The target is a PadR family transcriptional regulator from Rhizobium, possibly a single domain of the full protein. Its sequence is: MFDYGELKILLVAMLAQRPSHGYELIKAIEERMQGRYSPSPGVIYPTLAWLDDMGYALVEEAIGGRKRYHLTPEGEAFFTANRSAAEELLSRSAPSENNGESIPDTLVQPMEKLSRAIRLRTRRGPLDEMTARKIAELIDAATNELEQT

The site is mostly helical. One part includes the target's His21, Tyr23, Lys27, Tyr45, Asp52 and Asp53, together with a loop bearing Arg66 and Lys67. The other runs from Lys113 to Arg124.

The binder is a 93-residue minibinder, and the first working design is: SFDDELIRMARQLSSRERLEFLRELRRELEREGISNRAIRDWVDDMLDIMEAGDEFADEFFLDMIRSLAKNPPVRRAIARLLKRFLRRRRRRQ

Structure prediction before any mutation:
Amino acid sequence: MFDYGELKILLVAMLAQRPSHGYELIKAIEERMQGRYSPSPGVIYPTLAWLDDMGYALVEEAIGGRKRYHLTPEGEAFFTANRSAAEELLSRSAPSENNGESIPDTLVQPMEKLSRAIRLRTRRGPLDEMTARKIAELIDAATNELEQT
Amino acid sequence: SFDDELIRMARQLSSRERLEFLRELRRELEREGISNRAIRDWVDDMLDIMEAGDEFADEFFLDMIRSLAKNPPVRRAIARLLKRFLRRRRRRQ
């Protein structure tokens, strides 16, 4: 999770890599966090508007009418001035790689899908206790199977 | 919870109805002077996502409704439009 000051720097760092549509930024952050975190559009779009108001980003129509955000020269300067913070924020996003552990892909992908599904469900509203308990029991069962080996 | 009724209504709209709803919402918010750039860009991007058939379109649509409804004038416009679309739906077969 990122506070508003961190999100401003993160978005500038993402846009320095390539111009992006607002929902592309949301998906890119979610993918970088391996489904463990996805910023709300309700946070992203006001932050993009702030970047535009500061003169750090501009929105321009691309082919097909889709709007993309681009860094301005002032935005590039802001990124360069905050490069250390930006690099720290980007490195925070991959905790599974931090350990250097060799987890088989056959386990990584289902775990990412599960994390995404839980997060998407809870963004729609609170997960009821019965459903949460059922999901927890399935996870506990998988844990028990692993410990039996 | 805070948005359960609006979300329940929004879930009833088909993908085609959601596109029409977003276009009408954009016009309503502009006409009433309660749109700002962040809201306008958000609705435009949501229209693009829906028109492209993005697999996350339904999730993003509901998230947008939930977030926009936190602004009372916007909430009232959303509620009014959702009720209108659901009434159209009850016209006969």

All structures and outcomes here are computed predictions, and none comes from an assay. Each variant is made from the working design, the best so far, and compared with it.

## Variant 1: D45L

Binder Asp45, in helix 3, hydrogen-bonds to the target's His21 and Tyr45 and rests against both, as well as Tyr23. With leucine here, the variant comes out far behind in the prediction. No reliable binding arrangement emerges, probably because leucine cannot supply the carboxylate's hydrogen bonds.

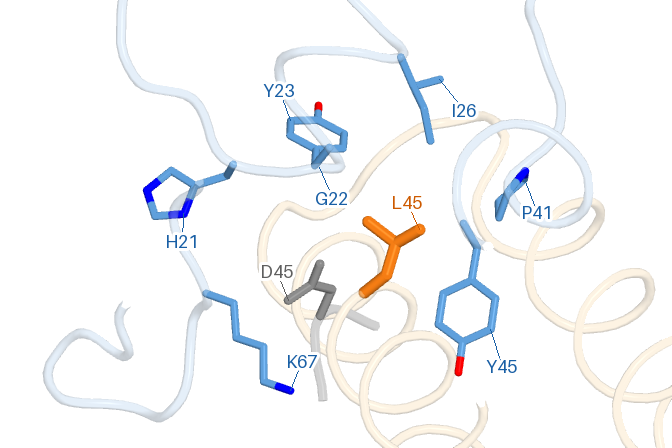
Binder swap D45L near target His21, Tyr23 and Tyr45, with the old side chain gray, the new one orange and target residues blue. Dashes in these pictures mark polar contacts in a single prediction; some don't hold up in repeat predictions, and the text doesn't count them.

## Variant 2: D54W + E59L

Binder Asp54, in a loop, forms a salt bridge with target Lys27, while Glu59 in helix 4 touches target Leu120 and pairs with Arg123. The prediction puts this variant behind, and its placement is uncertain. Losing acids that face basic residues may be the cost, though neither swap is tested alone.

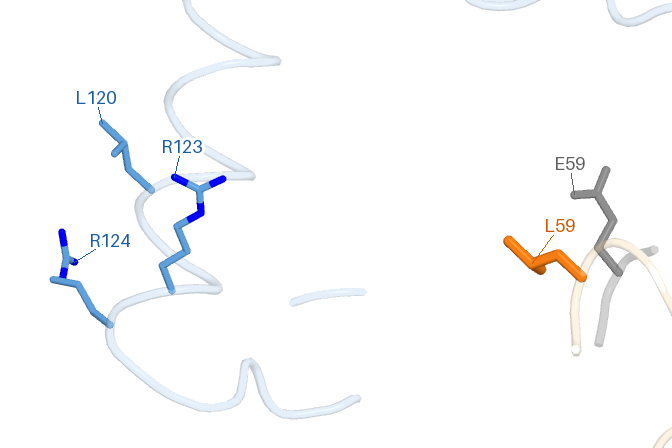
E59L beside target Leu120, Arg123 and Arg124.

## Variant 3: A38Q + I49R

In binder helix 3, Ala38 grazes the target's Tyr45, Pro46 and Ala49, and Ile49 lies against target Tyr23. The pair comes out far behind, with no dependable model of the complex. Glutamine may crowd a tight spot, or arginine may suit the aromatic ring and its basic surroundings poorly.

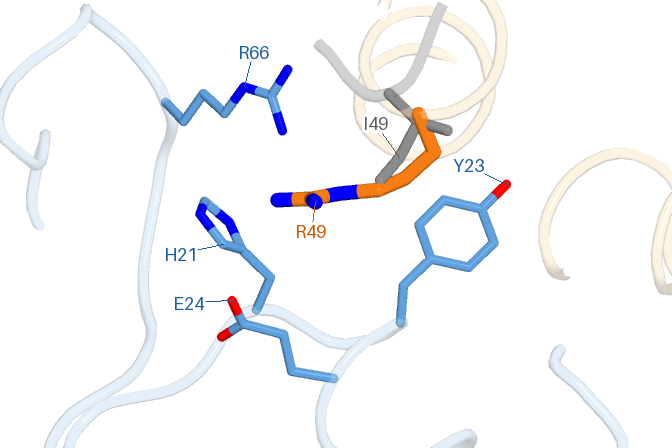
I49R near target His21, Tyr23, Glu24 and Arg66.

## Variant 4: D45E

This swap lengthens binder Asp45, the hydrogen-bond partner of target His21 and Tyr45, by one methylene. The variant falls behind in the prediction and cannot be placed with confidence. Since the charge is unchanged, the position appears to depend on aspartate's shorter reach too.

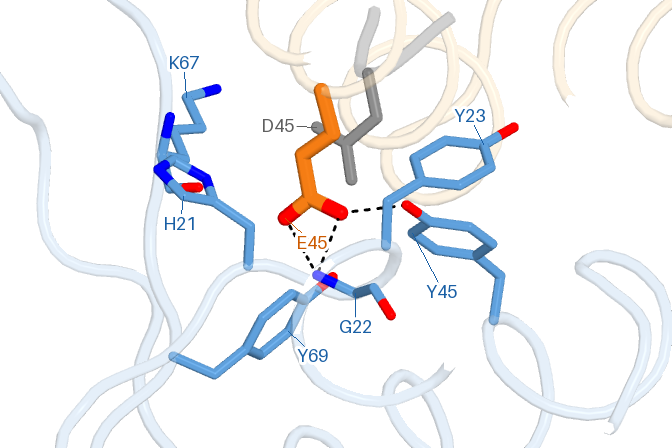
D45E among target His21, Gly22, Tyr23 and Tyr45.

## Variant 5: I49L

Binder Ile49, which contacts target Tyr23, becomes its isomer leucine. This variant comes out far ahead in the prediction and becomes the working design.

Leu49 still lies against Tyr23. Elsewhere, binder Asp48 gains a hydrogen bond to target His21, Glu55 pairs with target Lys113, and Asp44 settles against target Lys67, while binder Asp41 loses its hydrogen bond to target Tyr69. Leucine branches farther from the backbone and favors helices more than isoleucine does, which may seat helix 3 better.

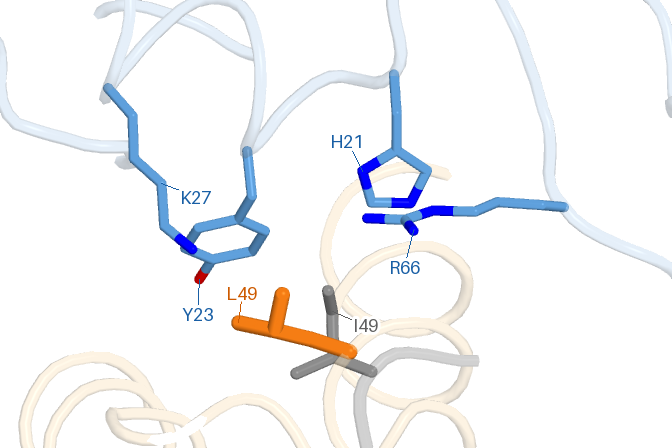
I49L with target His21, Tyr23, Lys27 and Arg66.

## Variant 6: F56D

Phe56, in the binder's loop, covers target Lys113, Arg116, Ala117 and Leu120. Aspartate here comes out level in the prediction and is not kept. Asp56 instead makes a salt bridge with target Lys27, which may offset the lost nonpolar contact.

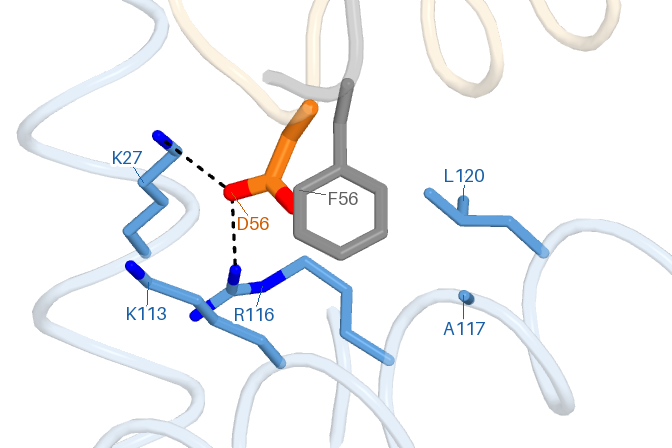
F56D with target Lys27, Lys113, Arg116, Ala117 and Leu120.

## Variant 7: A38I

In the working design, binder Ala38 sits against target Tyr45 and Pro46. Isoleucine leaves the variant far behind in the prediction. It also reaches target Ala49, but binder Asp45 loses a hydrogen bond to the backbone of target Gly22. The Asp48 bond to target His21 and the Glu55 bridge to target Lys113 disappear too. Extra bulk probably displaces helix 3, consistent with the earlier variant carrying glutamine here.

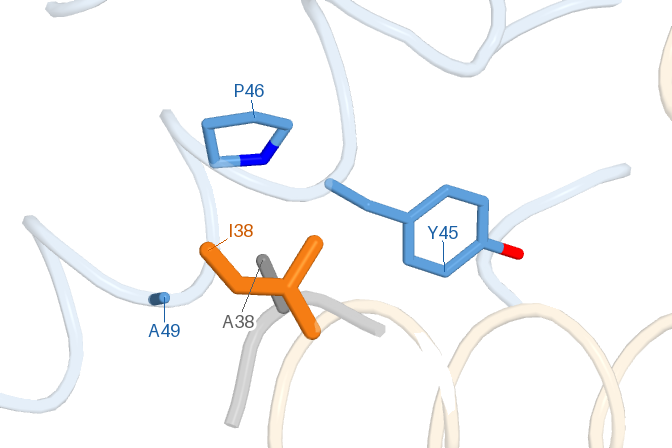
A38I against target Tyr45, Pro46 and Ala49.

## Variant 8: D45G + D63N

Binder Asp45 now hydrogen-bonds to target Tyr45 and the Gly22 backbone, and Asp63 in helix 4 touches target Leu120 and pairs with Arg123. Together the swaps come out far behind. Gly45 only brushes target Tyr23 and Tyr45, and Asn63 keeps just a faint contact with Arg123. The lost polar interactions are a likely cause, although the two effects cannot be separated.

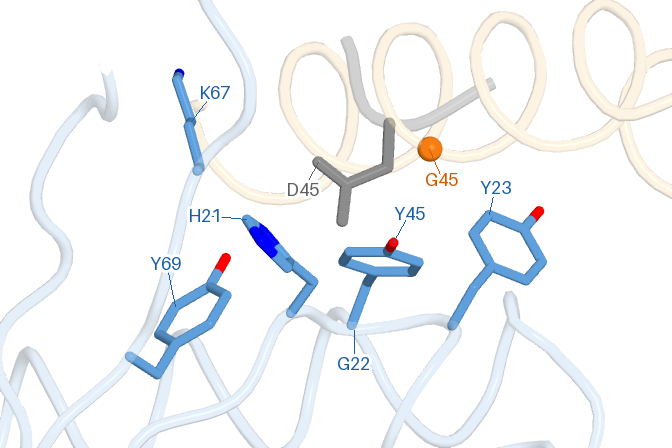
D45G near target His21, Gly22, Tyr23 and Tyr45.

## Variant 9: R11L + R66K

Binder Arg11, in helix 1, lies near the like charge of target Arg124. Binder Arg66, in helix 4, touches that same residue and hydrogen-bonds to its backbone. The prediction is essentially unchanged, so the working design stays. Lys66 preserves both interactions and Leu11 makes no lasting contact, suggesting that the repulsion costs little.

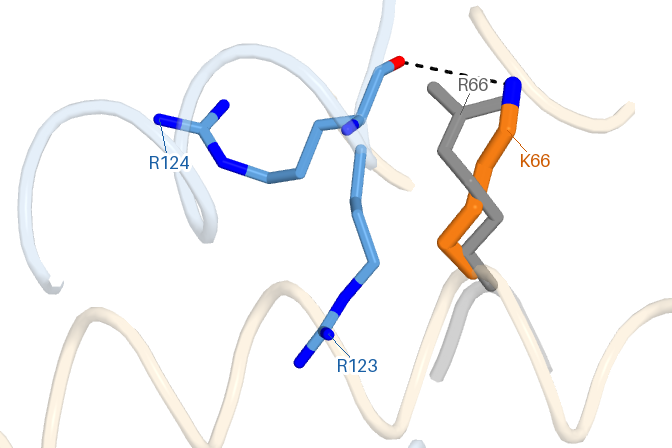
Binder swap R66K beside target Arg123 and Arg124.

## Variant 10: D41A + A52E

In helix 3, binder Asp41 touches target Tyr45 and pairs with Lys67, whereas binder Ala52 only skims target Arg66. The variant comes out ahead in the prediction, and both swaps enter the working design.

Ala41 has little contact with the target. Glu52 lies along target Arg66, forming a salt bridge and a hydrogen bond to its backbone. Binder Asp48 takes over the pairing with target Lys67, and Asp54 gains a bridge to target Arg66. The acids seem better arranged around this basic loop, but neither swap can take the credit alone.

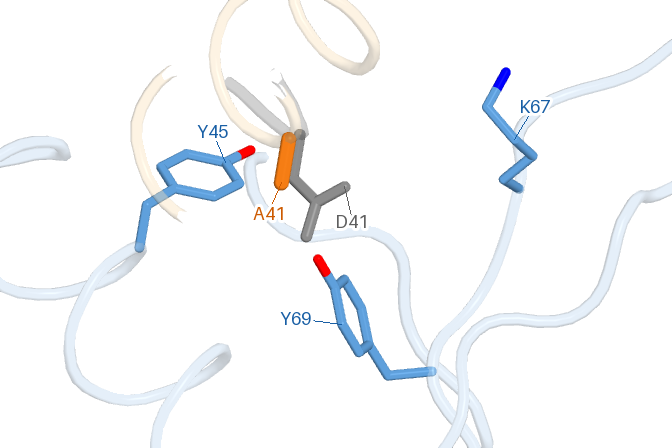
D41A near target Tyr45, Lys67 and Tyr69.

## Variant 11: D48Y

Binder Asp48 hydrogen-bonds to target His21 and the Lys67 backbone, pairs with the Lys67 side chain and touches target Arg66. The tyrosine variant finishes far behind in the prediction. Tyr48 retains only the Arg66 contact, and binder Glu52 loses its hold on that arginine. A bulky, neutral ring apparently disrupts the polar network around the target's loop.

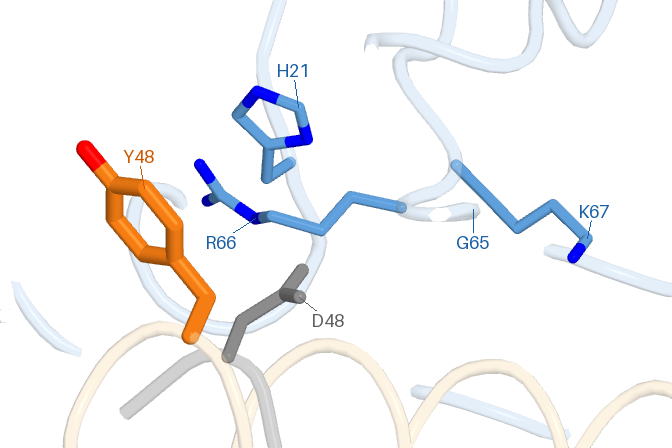
D48Y with target His21, Gly65, Arg66 and Lys67.

## Variant 12: D4A

Binder Asp4, in helix 1, has no persistent contact with the target. Alanine comes out even with the working design and is not adopted. It makes no steady contact either, which probably explains the indifference.

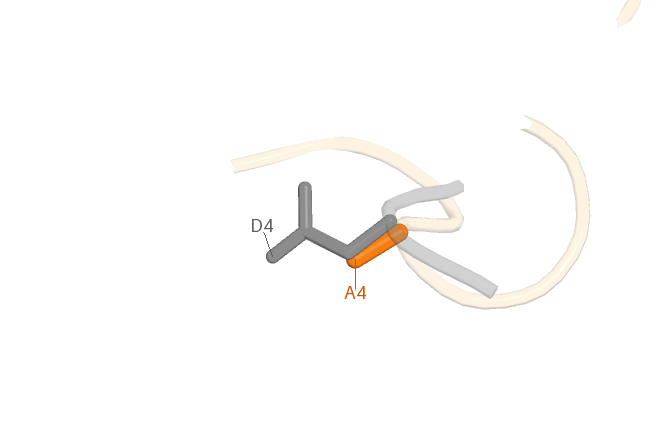
D4A, with no target residue close enough to draw.

## Variant 13: D45Q + E52Y

These swaps replace binder Asp45, bonded to target Gly22 and Tyr45, and binder Glu52, paired with target Arg66. The prediction places the variant far behind and gives no trustworthy complex. Either lost carboxylate could be responsible, though the result agrees with every other replacement of Asp45.

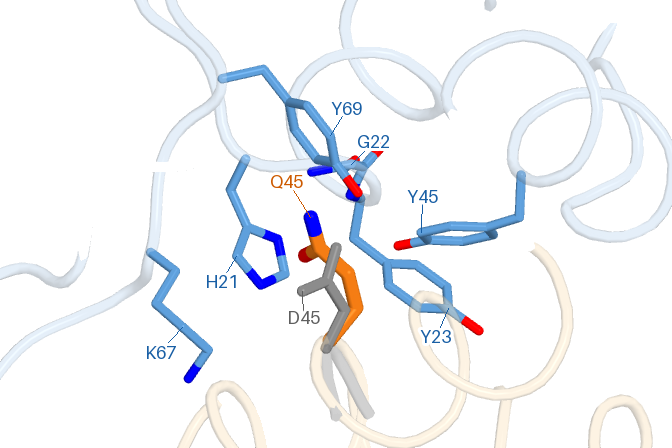
D45Q, with the variant laid onto the earlier design's pose, near target His21, Gly22, Tyr23 and Tyr45.

## Variant 14: E55P + F56D

In the binder's loop, Glu55 pairs with target Lys113, and Phe56 rests on target Lys113, Arg116 and Ala117. The variant comes out neither ahead nor behind and is set aside. Pro55 hardly reaches Lys113, but Asp56 pairs with target Lys27 and Arg116, and binder Glu59 also gains a bridge to Arg116. The new ion pairs plausibly balance the lost contacts.

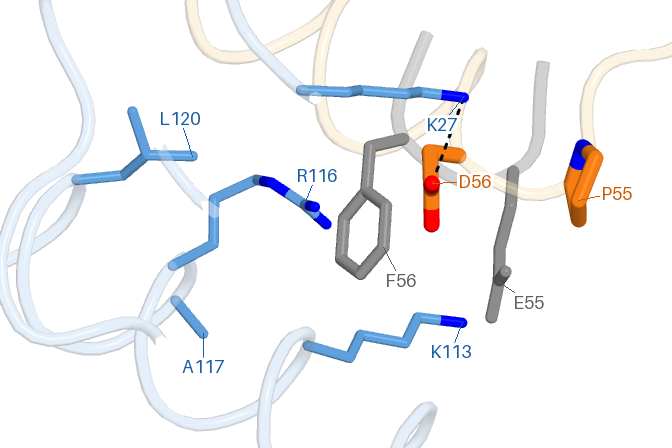
E55P and F56D near target Lys27, Lys113, Arg116 and Ala117.

## Variant 15: S1N

Ser1, at the binder's amino terminus, makes no regular contact with the target. Asparagine leaves the prediction about the same and is not carried forward. It likewise stays out of the interface, so little effect is expected.

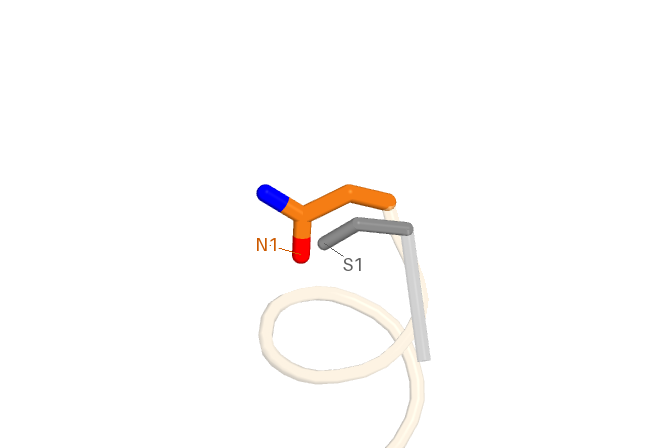
S1N, with no target residue near enough to be shown.

## Variant 16: R37K + E55P

Binder Arg37, in helix 3, forms salt bridges with target Asp52 and Asp53, and binder Glu55 pairs with target Lys113. The variant comes out level, and the working design stands. Lys37 keeps both bridges and touches target Ala49, while Pro55 loses contact. Either basic side chain seems to serve at position 37, and the Lys113 bridge looks dispensable.

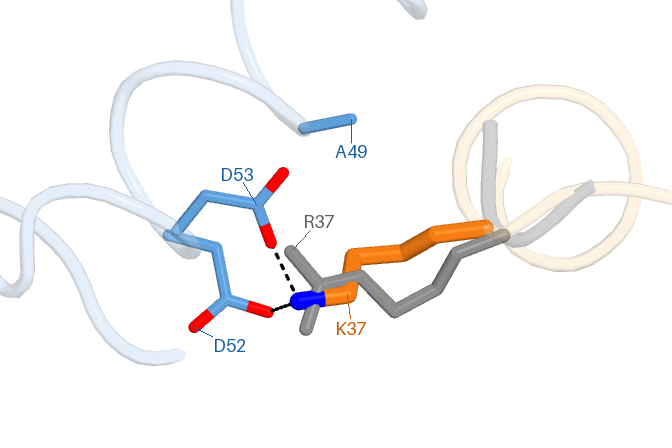
R37K beside target Ala49, Asp52 and Asp53.

## The final design

The best design carries D41A + I49L + A52E. It comes out far ahead of the start in the prediction, with a confidently modelled interface. Its sequence is: SFDDELIRMARQLSSRERLEFLRELRRELEREGISNRAIRAWVDDMLDLMEEGDEFADEFFLDMIRSLAKNPPVRRAIARLLKRFLRRRRRRQ

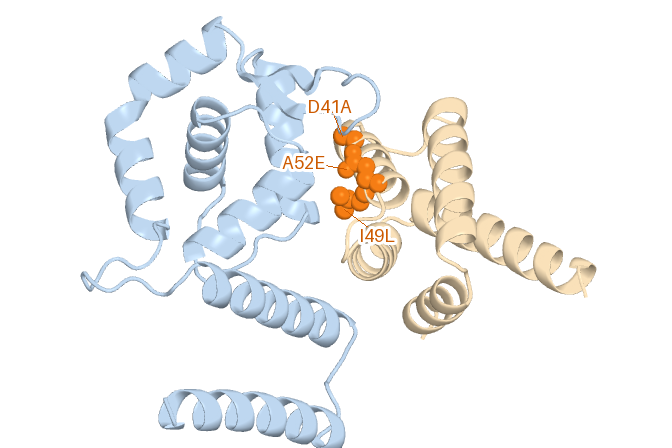
The whole final complex, with the target pale blue, the binder pale orange and the side chains that differ from the start as orange spheres.

## What the predictions favor

Binder helix 3 carries the most sensitive positions. The predictions favor aspartate at 45, bonding to target Gly22 and Tyr45, and aspartate at 48, engaging target His21 and Lys67. They favor leucine at 49 against target Tyr23 and a small alanine at 38 against target Tyr45 and Pro46. Glutamate at 52, facing target Arg66, is favored in combination with alanine at 41, and arginine or lysine at 37 suits target Asp52 and Asp53.

Binder Trp42 and Phe60 also contact target Tyr23, but neither is varied. Acids at binder positions 54, 59 and 63 face the target's basic side chains and seem worth keeping, although they are replaced only in paired swaps. Binder positions 1, 4, 11, 55, 56 and 66 tolerate the changes tried.

The predictions argue against replacing binder Asp45, even with glutamate, adding bulk at 38, or putting an aromatic ring at 48. Arginine at 49 is also suspect, though it is never tested alone.